The target is YvgZ, from Actinomycetes.

Target sequence: MERKNGKGSTAVTAYTALSERPAHRTDKDDVLKRLRRIEGQVRGLQRMVEEDTYCIDVLTQVGAATKALQSFALTLLEDHLHSCVADAAAEGGDRAREKAEEASRAVARMLRS

Starting minibinder sequence: HETPEEISKRLLLGLIAANKVMIAEFEKNVKIVEGFLEDAIKSGKGKDVEDAYRDLIDLLKQLIGQNIKDIQEAEAELQ

Here is the predicted structure of the unmutated complex.
Amino acid sequence: MERKNGKGSTAVTAYTALSERPAHRTDKDDVLKRLRRIEGQVRGLQRMVEEDTYCIDVLTQVGAATKALQSFALTLLEDHLHSCVADAAAEGGDRAREKAEEASRAVARMLRS
Amino acid sequence: HETPEEISKRLLLGLIAANKVMIAEFEKNVKIVEGFLEDAIKSGKGKDVEDAYRDLIDLLKQLIGQNIKDIQEAEAELQ
Repeated sequence: MERKNGKGSTAVTAYTALSERPAHRTDKDDVLKRLRRIEGQVRGLQRMVEEDTYCIDVLTQVGAATKALQSFALTLLEDHLHSCVADAAAEGGDRAREKAEEASRAVARMLRS
Repeated sequence: HETPEEISKRLLLGLIAANKVMIAEFEKNVKIVEGFLEDAIKSGKGKDVEDAYRDLIDLLKQLIGQNIKDIQEAEAELQ
């Protein structure tokens, strides 16, 4: 039985914002480590396609990579939530509310995908 | 040296593990936002701020539920 599936991807814009966050440089290194692991998962998908891996097995691995990307996104969300705390301490409730609503829109977008 | 069936089962187990990691990350974020909600109540930040945090908690919990369903479906495929 021959197994294969191909997957296209949309062009990915380069991240520029993480180095601009004031307090979490060690978080950047962890985030990049997660991205390198995900990059390895995508290279694994390339090899599966090259080897004509069973289509359903490729889809299973796509699912795992998707979850890894979502986990990475939650790491970024965690940084955003910490920014809400800092803003609330400095400026008051309107800023915290705005940040919480931004996070809610991002989470709602993840539910739709 | 894996058989095709063993490969398929290994990848399904990996998918289950990935969903479990996601649930743990969502639960961590729920706890963080629950702390923000508690602080907002104690500080009198107002109903608008409290409701924004409650809405976020509810959305995070929906994602947890979705991941639990995904695990159940993958476990059914394993038998």

Every structure and every effect on binding described here comes from computation rather than experiment.

The first candidate carries L15Y in helix 1 of the binder, and the modelled interface improves greatly. The leucine lies against target T60 and G63, whereas the tyrosine covers G63, A64 and K67. Glycine and alanine leave a flat patch on a helix, which probably suits a broad aromatic ring. Farther along, binder N29 gains contact with target L77 and hydrogen bonds to the backbone of L74 and E78. This candidate becomes the incumbent, the design on which further replacements are made.

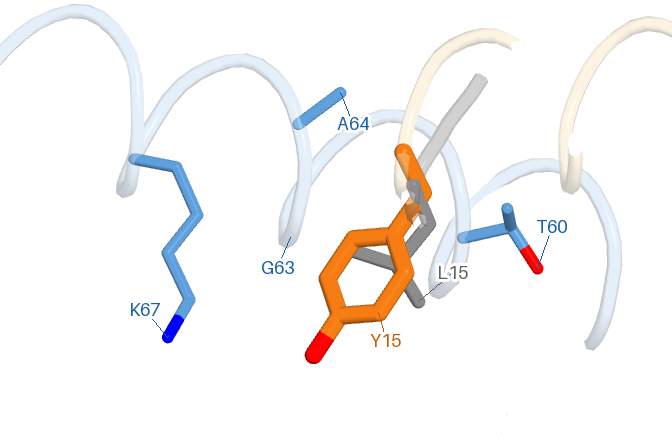
L15Y beside target T60, G63, A64 and K67, with the old side chain in gray, the new one in orange and target residues in blue. Only one of the repeated predictions is pictured each time, with dashes for its possible hydrogen bonds; the text follows the consensus of the predictions, so the two can differ.

With V21N, also in helix 1, predicted binding is essentially unchanged. Valine and asparagine both only graze target S71, so the switch to a polar side chain presumably has little to disturb. Binder L63 picks up contact with target V107 without evident benefit, and the incumbent stays.

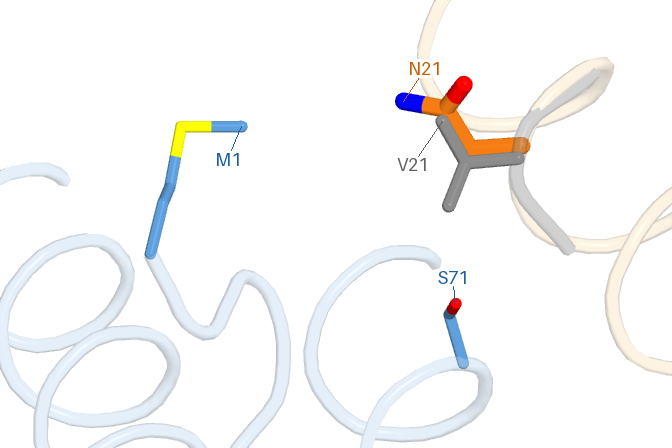
V21N with target M1 and S71.

The next candidate combines M22F in helix 1 with L60V in helix 2 and is predicted to bind far more weakly. In the incumbent, M22 rests on target K67 and Q70, and binder L60 on target V107. The candidate cannot be placed reliably on the target, so its contacts are unknown. A rigid ring may crowd position 22, but the effects of the two replacements cannot be separated. Neither is kept.

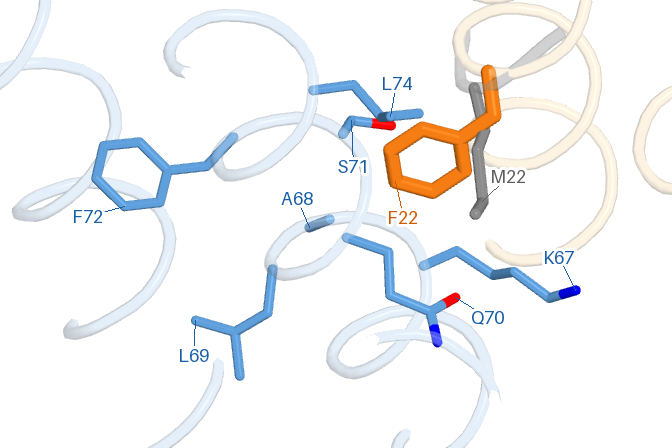
M22F, laid onto the earlier design's pose, near target K67, Q70, S71 and L74.

N19Y, in helix 1, makes the modelled interface deteriorate sharply and is dropped. The asparagine both lies against target K67 and hydrogen bonds to it, while the tyrosine variant yields no dependable binding arrangement. A plausible reading is that the compact amide meets the lysine at a distance that the much longer tyrosine cannot match.

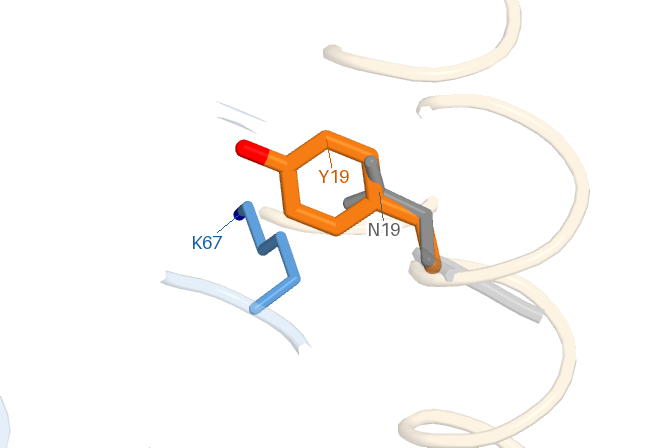
N19Y, laid onto the earlier design's pose, beside target K67.

The M22P candidate is predicted to bind more tightly and becomes the incumbent. Where methionine contacts target K67 and Q70, proline sits against Q70 and S71. Binder L11, A18 and F36 gain contact with target Q61, A64 and A89, respectively, although binder Y15 leaves A64 and K67, and binder N29 loses its bond to the backbone of target E78. Proline usually strains a helix, but here its compact ring may let helix 1 settle more favorably against the target.

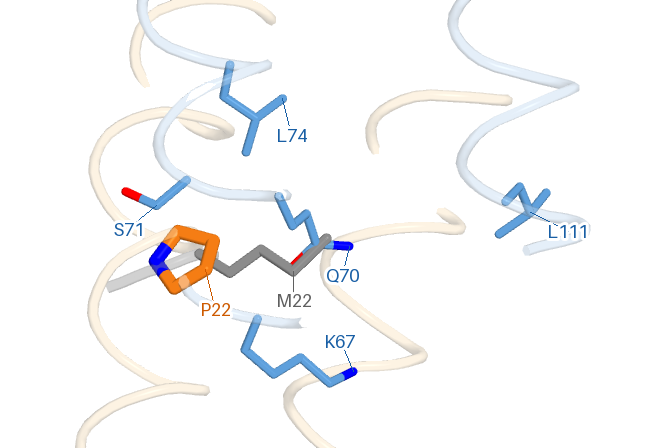
M22P among target K67, Q70, S71, L74 and L111.

When N29F in helix 1 is paired with D48L in helix 2, the modelled interface deteriorates. Phenylalanine contacts target L74, L77, E78 and L81 but cannot supply the asparagine's hydrogen bond to the L74 backbone. Binder P22 also loses target Q70. Position 48 only skims target R97 with either side chain, which makes the lost bond a likelier, though unproven, cause. The incumbent is retained.

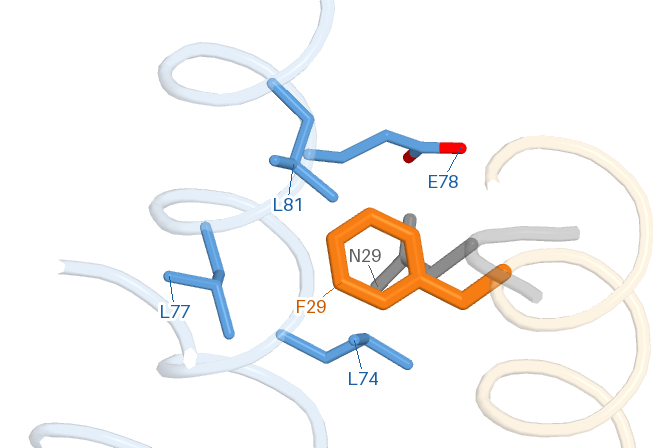
N29F against target L74, L77, E78 and L81.

L60F and Q66W, both in helix 2, give a candidate predicted to bind much more weakly. F60 keeps the leucine's contact with target V107 and reaches L77 and L81. W66 finds no stable partner, where glutamine brushed target K67, Q70 and L111. Meanwhile binder N29 loses its bond to the target L74 backbone, and binder I32 and F36 lose target L81 and A89, respectively. The added bulk may displace helix 1, and the pair is discarded.

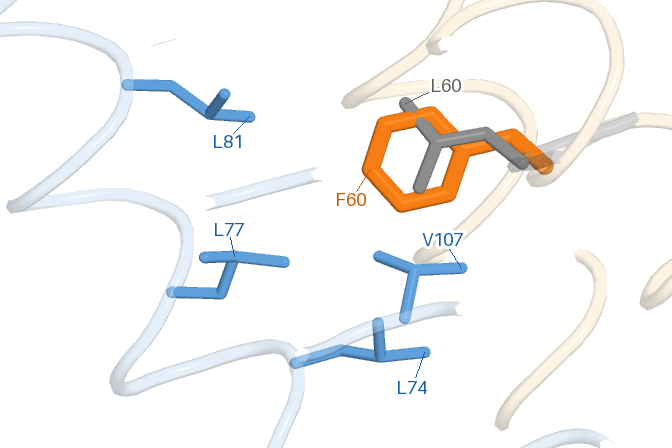
L60F with target L74, L77, L81 and V107.

A large deterioration of the modelled interface follows N19L. Leucine is close to asparagine in size and still touches target K67, but its side chain cannot accept a hydrogen bond. Neighboring contacts rearrange, with binder P22 and E25 losing target Q70 and L74, respectively. Together with N19Y, this suggests that the position needs both modest size and a polar group suited to the lysine. N19 stays.

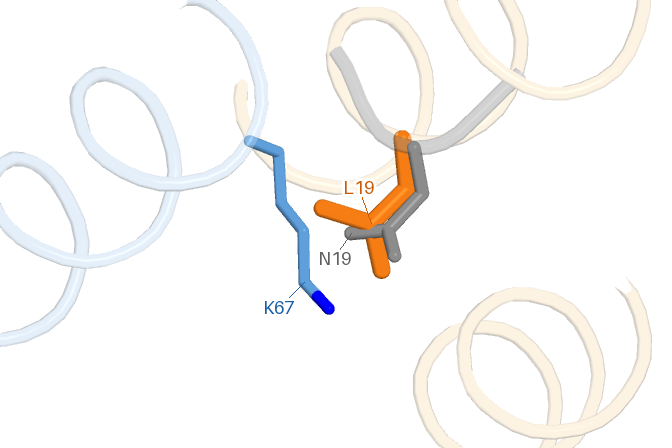
N19L beside target K67.

The candidate carrying Y15V and L63F is expected to bind far more weakly and is set aside. The tyrosine covers target T60 and G63 in the incumbent, while the short valine makes no lasting contact. On helix 2, F63 meets the same target residues as leucine, V107, M110 and L111, although binder L59 loses V107. Uncovering the G63 patch is the more visible change, but the larger residue at binder position 63 may contribute.

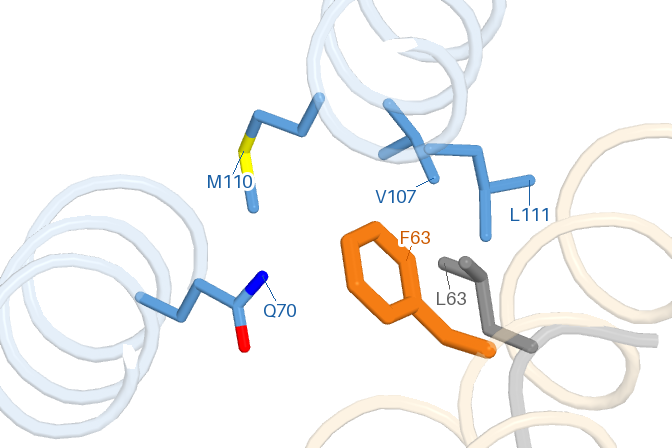
L63F, with the old binder laid onto the new pose, near target Q70, V107, M110 and L111.

Under L11Q and Q66W together, the modelled interface deteriorates severely. Q11 exchanges the leucine's packing against target D57 and Q61 for a hydrogen bond to Q61, and the formerly peripheral position 66 now rests on target M110. The binder shifts, losing the hydrogen bond from its S8 to target D57 and the contacts of its Y15 and A18 with target G63 and A64. The new contacts apparently do not compensate. Neither replacement can be blamed alone, and neither is carried forward.

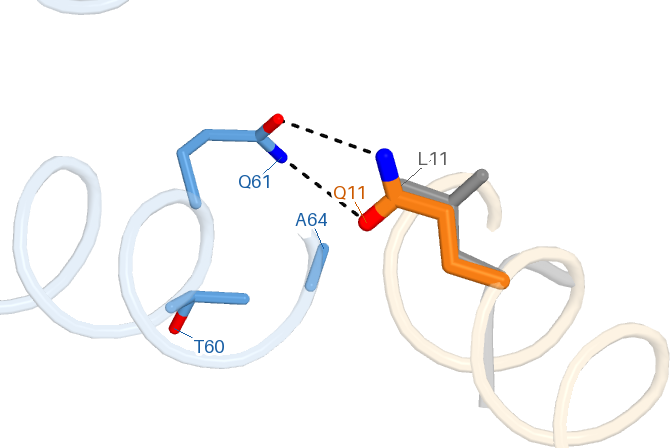
L11Q, with the old binder laid onto the new pose, near target T60, Q61 and A64.

L11M leaves the modelled interface about as good as before. Methionine preserves the leucine's contacts with target D57 and Q61 and adds T60. The site seems to accept either of these similarly sized nonpolar side chains, and the extra contact brings no clear advantage. The incumbent keeps L11.

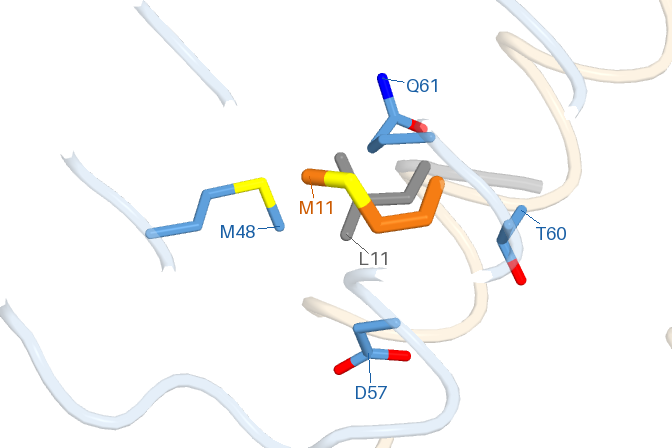
L11M among target M48, D57, T60 and Q61.

With I32R and F36R, late in helix 1, the binder is predicted to bind far more weakly. I32 originally contacts target L81 and H82, and F36 covers the nonpolar target patch of L81, V85, A86 and A89. Both arginines instead form salt bridges with target E78. R36 also pairs with target D79 and touches H82, while R32 approaches the like charge of target R34. The binder moves, and its new salt bridges appear to be a poor exchange for hydrophobic packing. Both replacements are rejected.

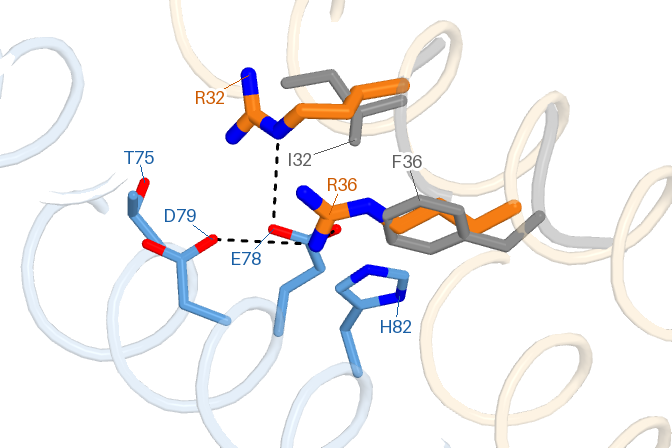
F36R and I32R, with the old binder laid onto the new pose, near target T75, E78, D79 and H82.

Y15I on its own causes the modelled interface to deteriorate greatly. Like valine, isoleucine holds no consistent contact where tyrosine covers target T60 and G63. Binder S8 also loses its hydrogen bond to target D57, and binder A18 its contact with target A64. Since leucine does reach this patch, hydrophobicity alone seems insufficient, and β-branched side chains probably have an unsuitable shape. Y15 remains.

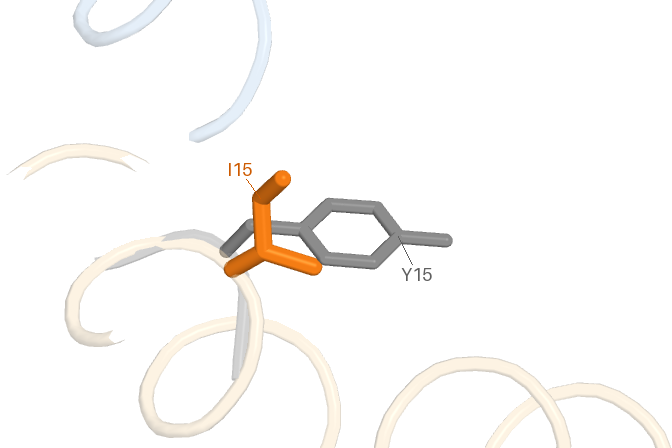
Y15I, with the old binder laid onto the new pose and no target residue close enough to be drawn.

Combining P22E with N67S produces much weaker predicted binding. In place of the proline's packing against target Q70 and S71, glutamate forms a salt bridge with target R37, hydrogen bonds to S71 and contacts K67 and A68. On helix 2, binder N67 hydrogen bonds to target K67 and Q70, whereas the shorter serine scarcely reaches K67. The cost could lie in those lost bonds, in fitting a charged side chain at position 22, or in both. The incumbent stands.

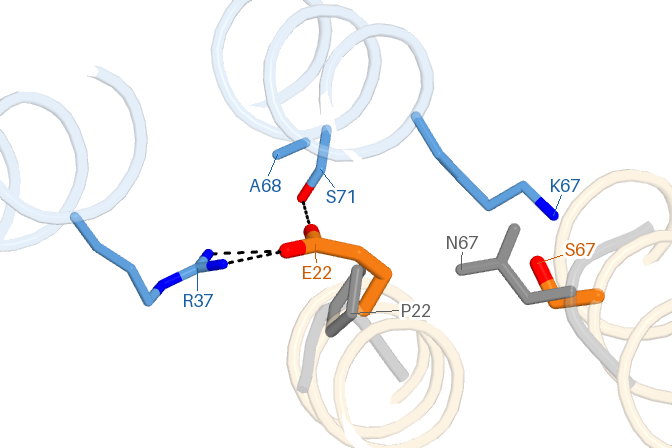
P22E and N67S, with the old binder laid onto the new pose, near target R37, K67, A68 and S71.

I7K, early in helix 1, makes no appreciable difference to predicted binding and is not adopted. Isoleucine is only marginally in contact with target D57, and lysine just as marginally with T53 and D57. No salt bridge forms despite the opposite charges, consistent with a position on the rim of the interface.

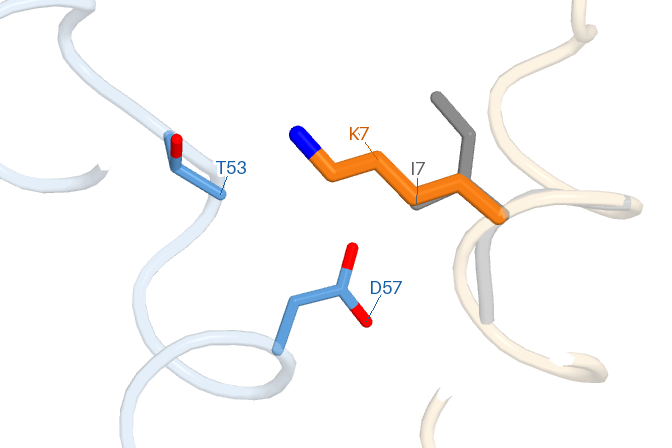
I7K near target T53 and D57.

The candidate with N19E and E25S is predicted to bind more weakly. E19 stays against target K67, with a salt bridge replacing the asparagine's hydrogen bond. S25 keeps contact with target L74 and removes a negative charge from beside target E78. Both changes look reasonable, so these contacts do not explain the outcome. Elsewhere, binder P22 loses target Q70, and binder K45 its hydrogen bond to the backbone of target A89. The pair is not kept.

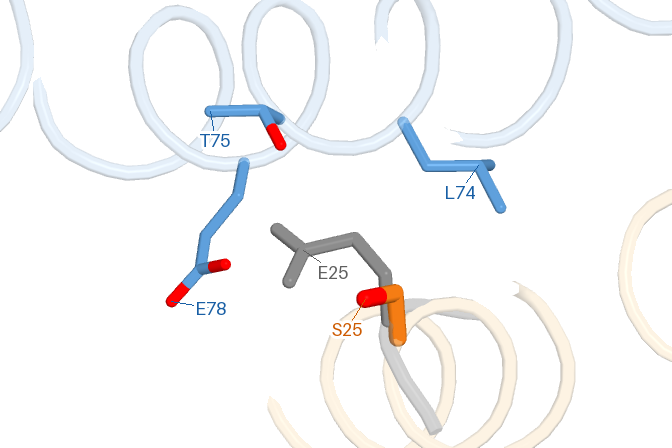
E25S with target L74, T75 and E78.

The modelled interface deteriorates steeply with L59F in helix 2. Phenylalanine retains the leucine's contacts with target S104, V107 and A108 and adds L111. Farther away, however, binder F36 loses target A86 and A89, and binder K45 no longer bonds to the A89 backbone. The ring may act as a wedge, gaining local contact at the expense of the wider fit. L59 stays in the incumbent.

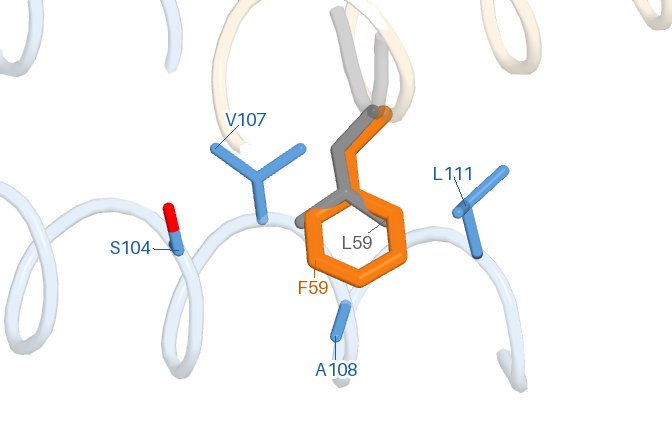
L59F against target S104, V107, A108 and L111.

E25K and L63G are introduced together, and the modelled interface improves. K25 still touches target L74, ends the like-charge pairing with E78 and hydrogen bonds to T75, although it lies near the positive target R34. G63 gives up the leucine's packing against target V107, M110 and L111, keeping only a glancing contact with L111. Binder Y15, F26 and I32 gain target K67, L111 and E78, respectively, while binder L59 and Q62 lose target V107 and L111. The charge reversal, the room freed by glycine, or both may be responsible. Both pass into the new incumbent.

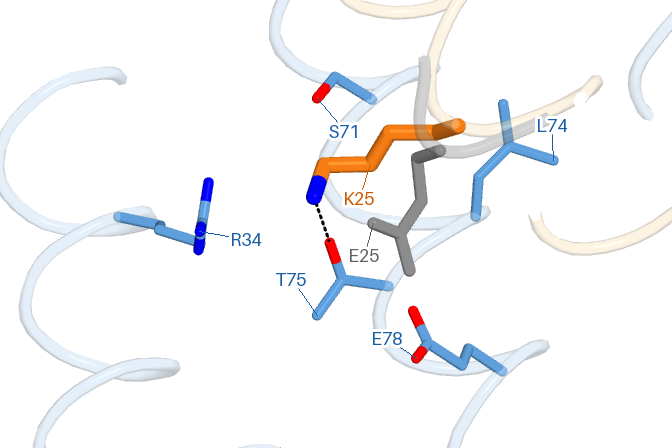
E25K among target R34, S71, L74, T75 and E78.

Predicted binding holds roughly level with L60A. Alanine gives up the leucine's contact with target V107, and binder N29 loses its bond to the target L74 backbone, while binder V21 gains target S71. The leucine therefore seems dispensable in this background, and the N29 bond is apparently not always decisive. The incumbent is unchanged.

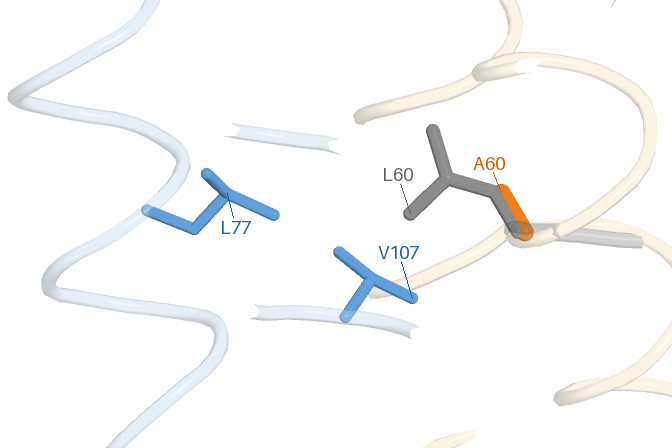
L60A with target L77 and V107.

The best design overall carries L15Y, M22P, E25K and L63G, and its confidently modelled complex is predicted to be far tighter than that of the starting design.

Final sequence: HETPEEISKRLLLGYIAANKVPIAKFEKNVKIVEGFLEDAIKSGKGKDVEDAYRDLIDLLKQGIGQNIKDIQEAEAELQ

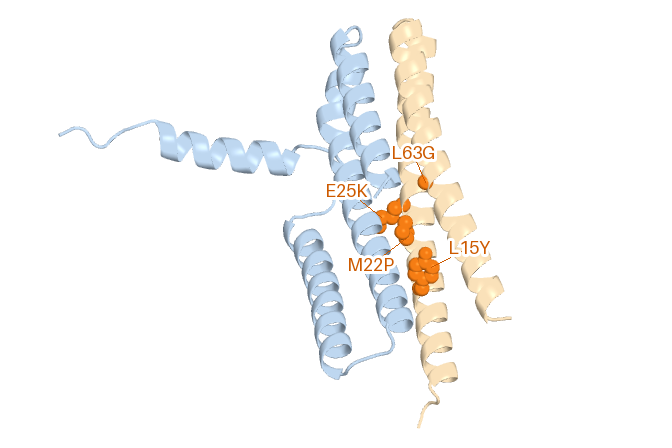
The whole final complex, with the target in pale blue, the binder in pale orange and the side chains that differ from the start as orange spheres.

The predictions favor two binder helices that combine well-fitted nonpolar packing with polar contacts around target K67. That lysine is held by hydrogen bonds with binder N19 and N67 and a salt bridge with binder D70, and asparagine fares best among the residues tried at position 19. Binder position 15 favors tyrosine over the flat patch at target G63, and position 22 favors compact proline against target Q70 and S71. Position 11 accepts leucine or methionine near the hydrogen bond between binder S8 and target D57.

Farther along, the favored design keeps hydrophobic I32 and F36 on the target stretch from L81 to A89, with binder N29 bonded to the target backbone and binder K28 paired with target E78. On helix 2, leucine suits position 59. Lysine at binder position 25 and glycine at 63 are supported only as a pair, while positions 7, 21 and 60 tolerate lysine, asparagine and alanine, respectively.

The predictions argue against β-branched residues at binder position 15, leucine or tyrosine at 19, paired arginines at 32 and 36, and phenylalanine at 59. Other aromatic replacements on helix 2 also fare poorly, though they are tested only in combinations. An added contact or salt bridge is not favored when it costs the fit of the rest of the binder.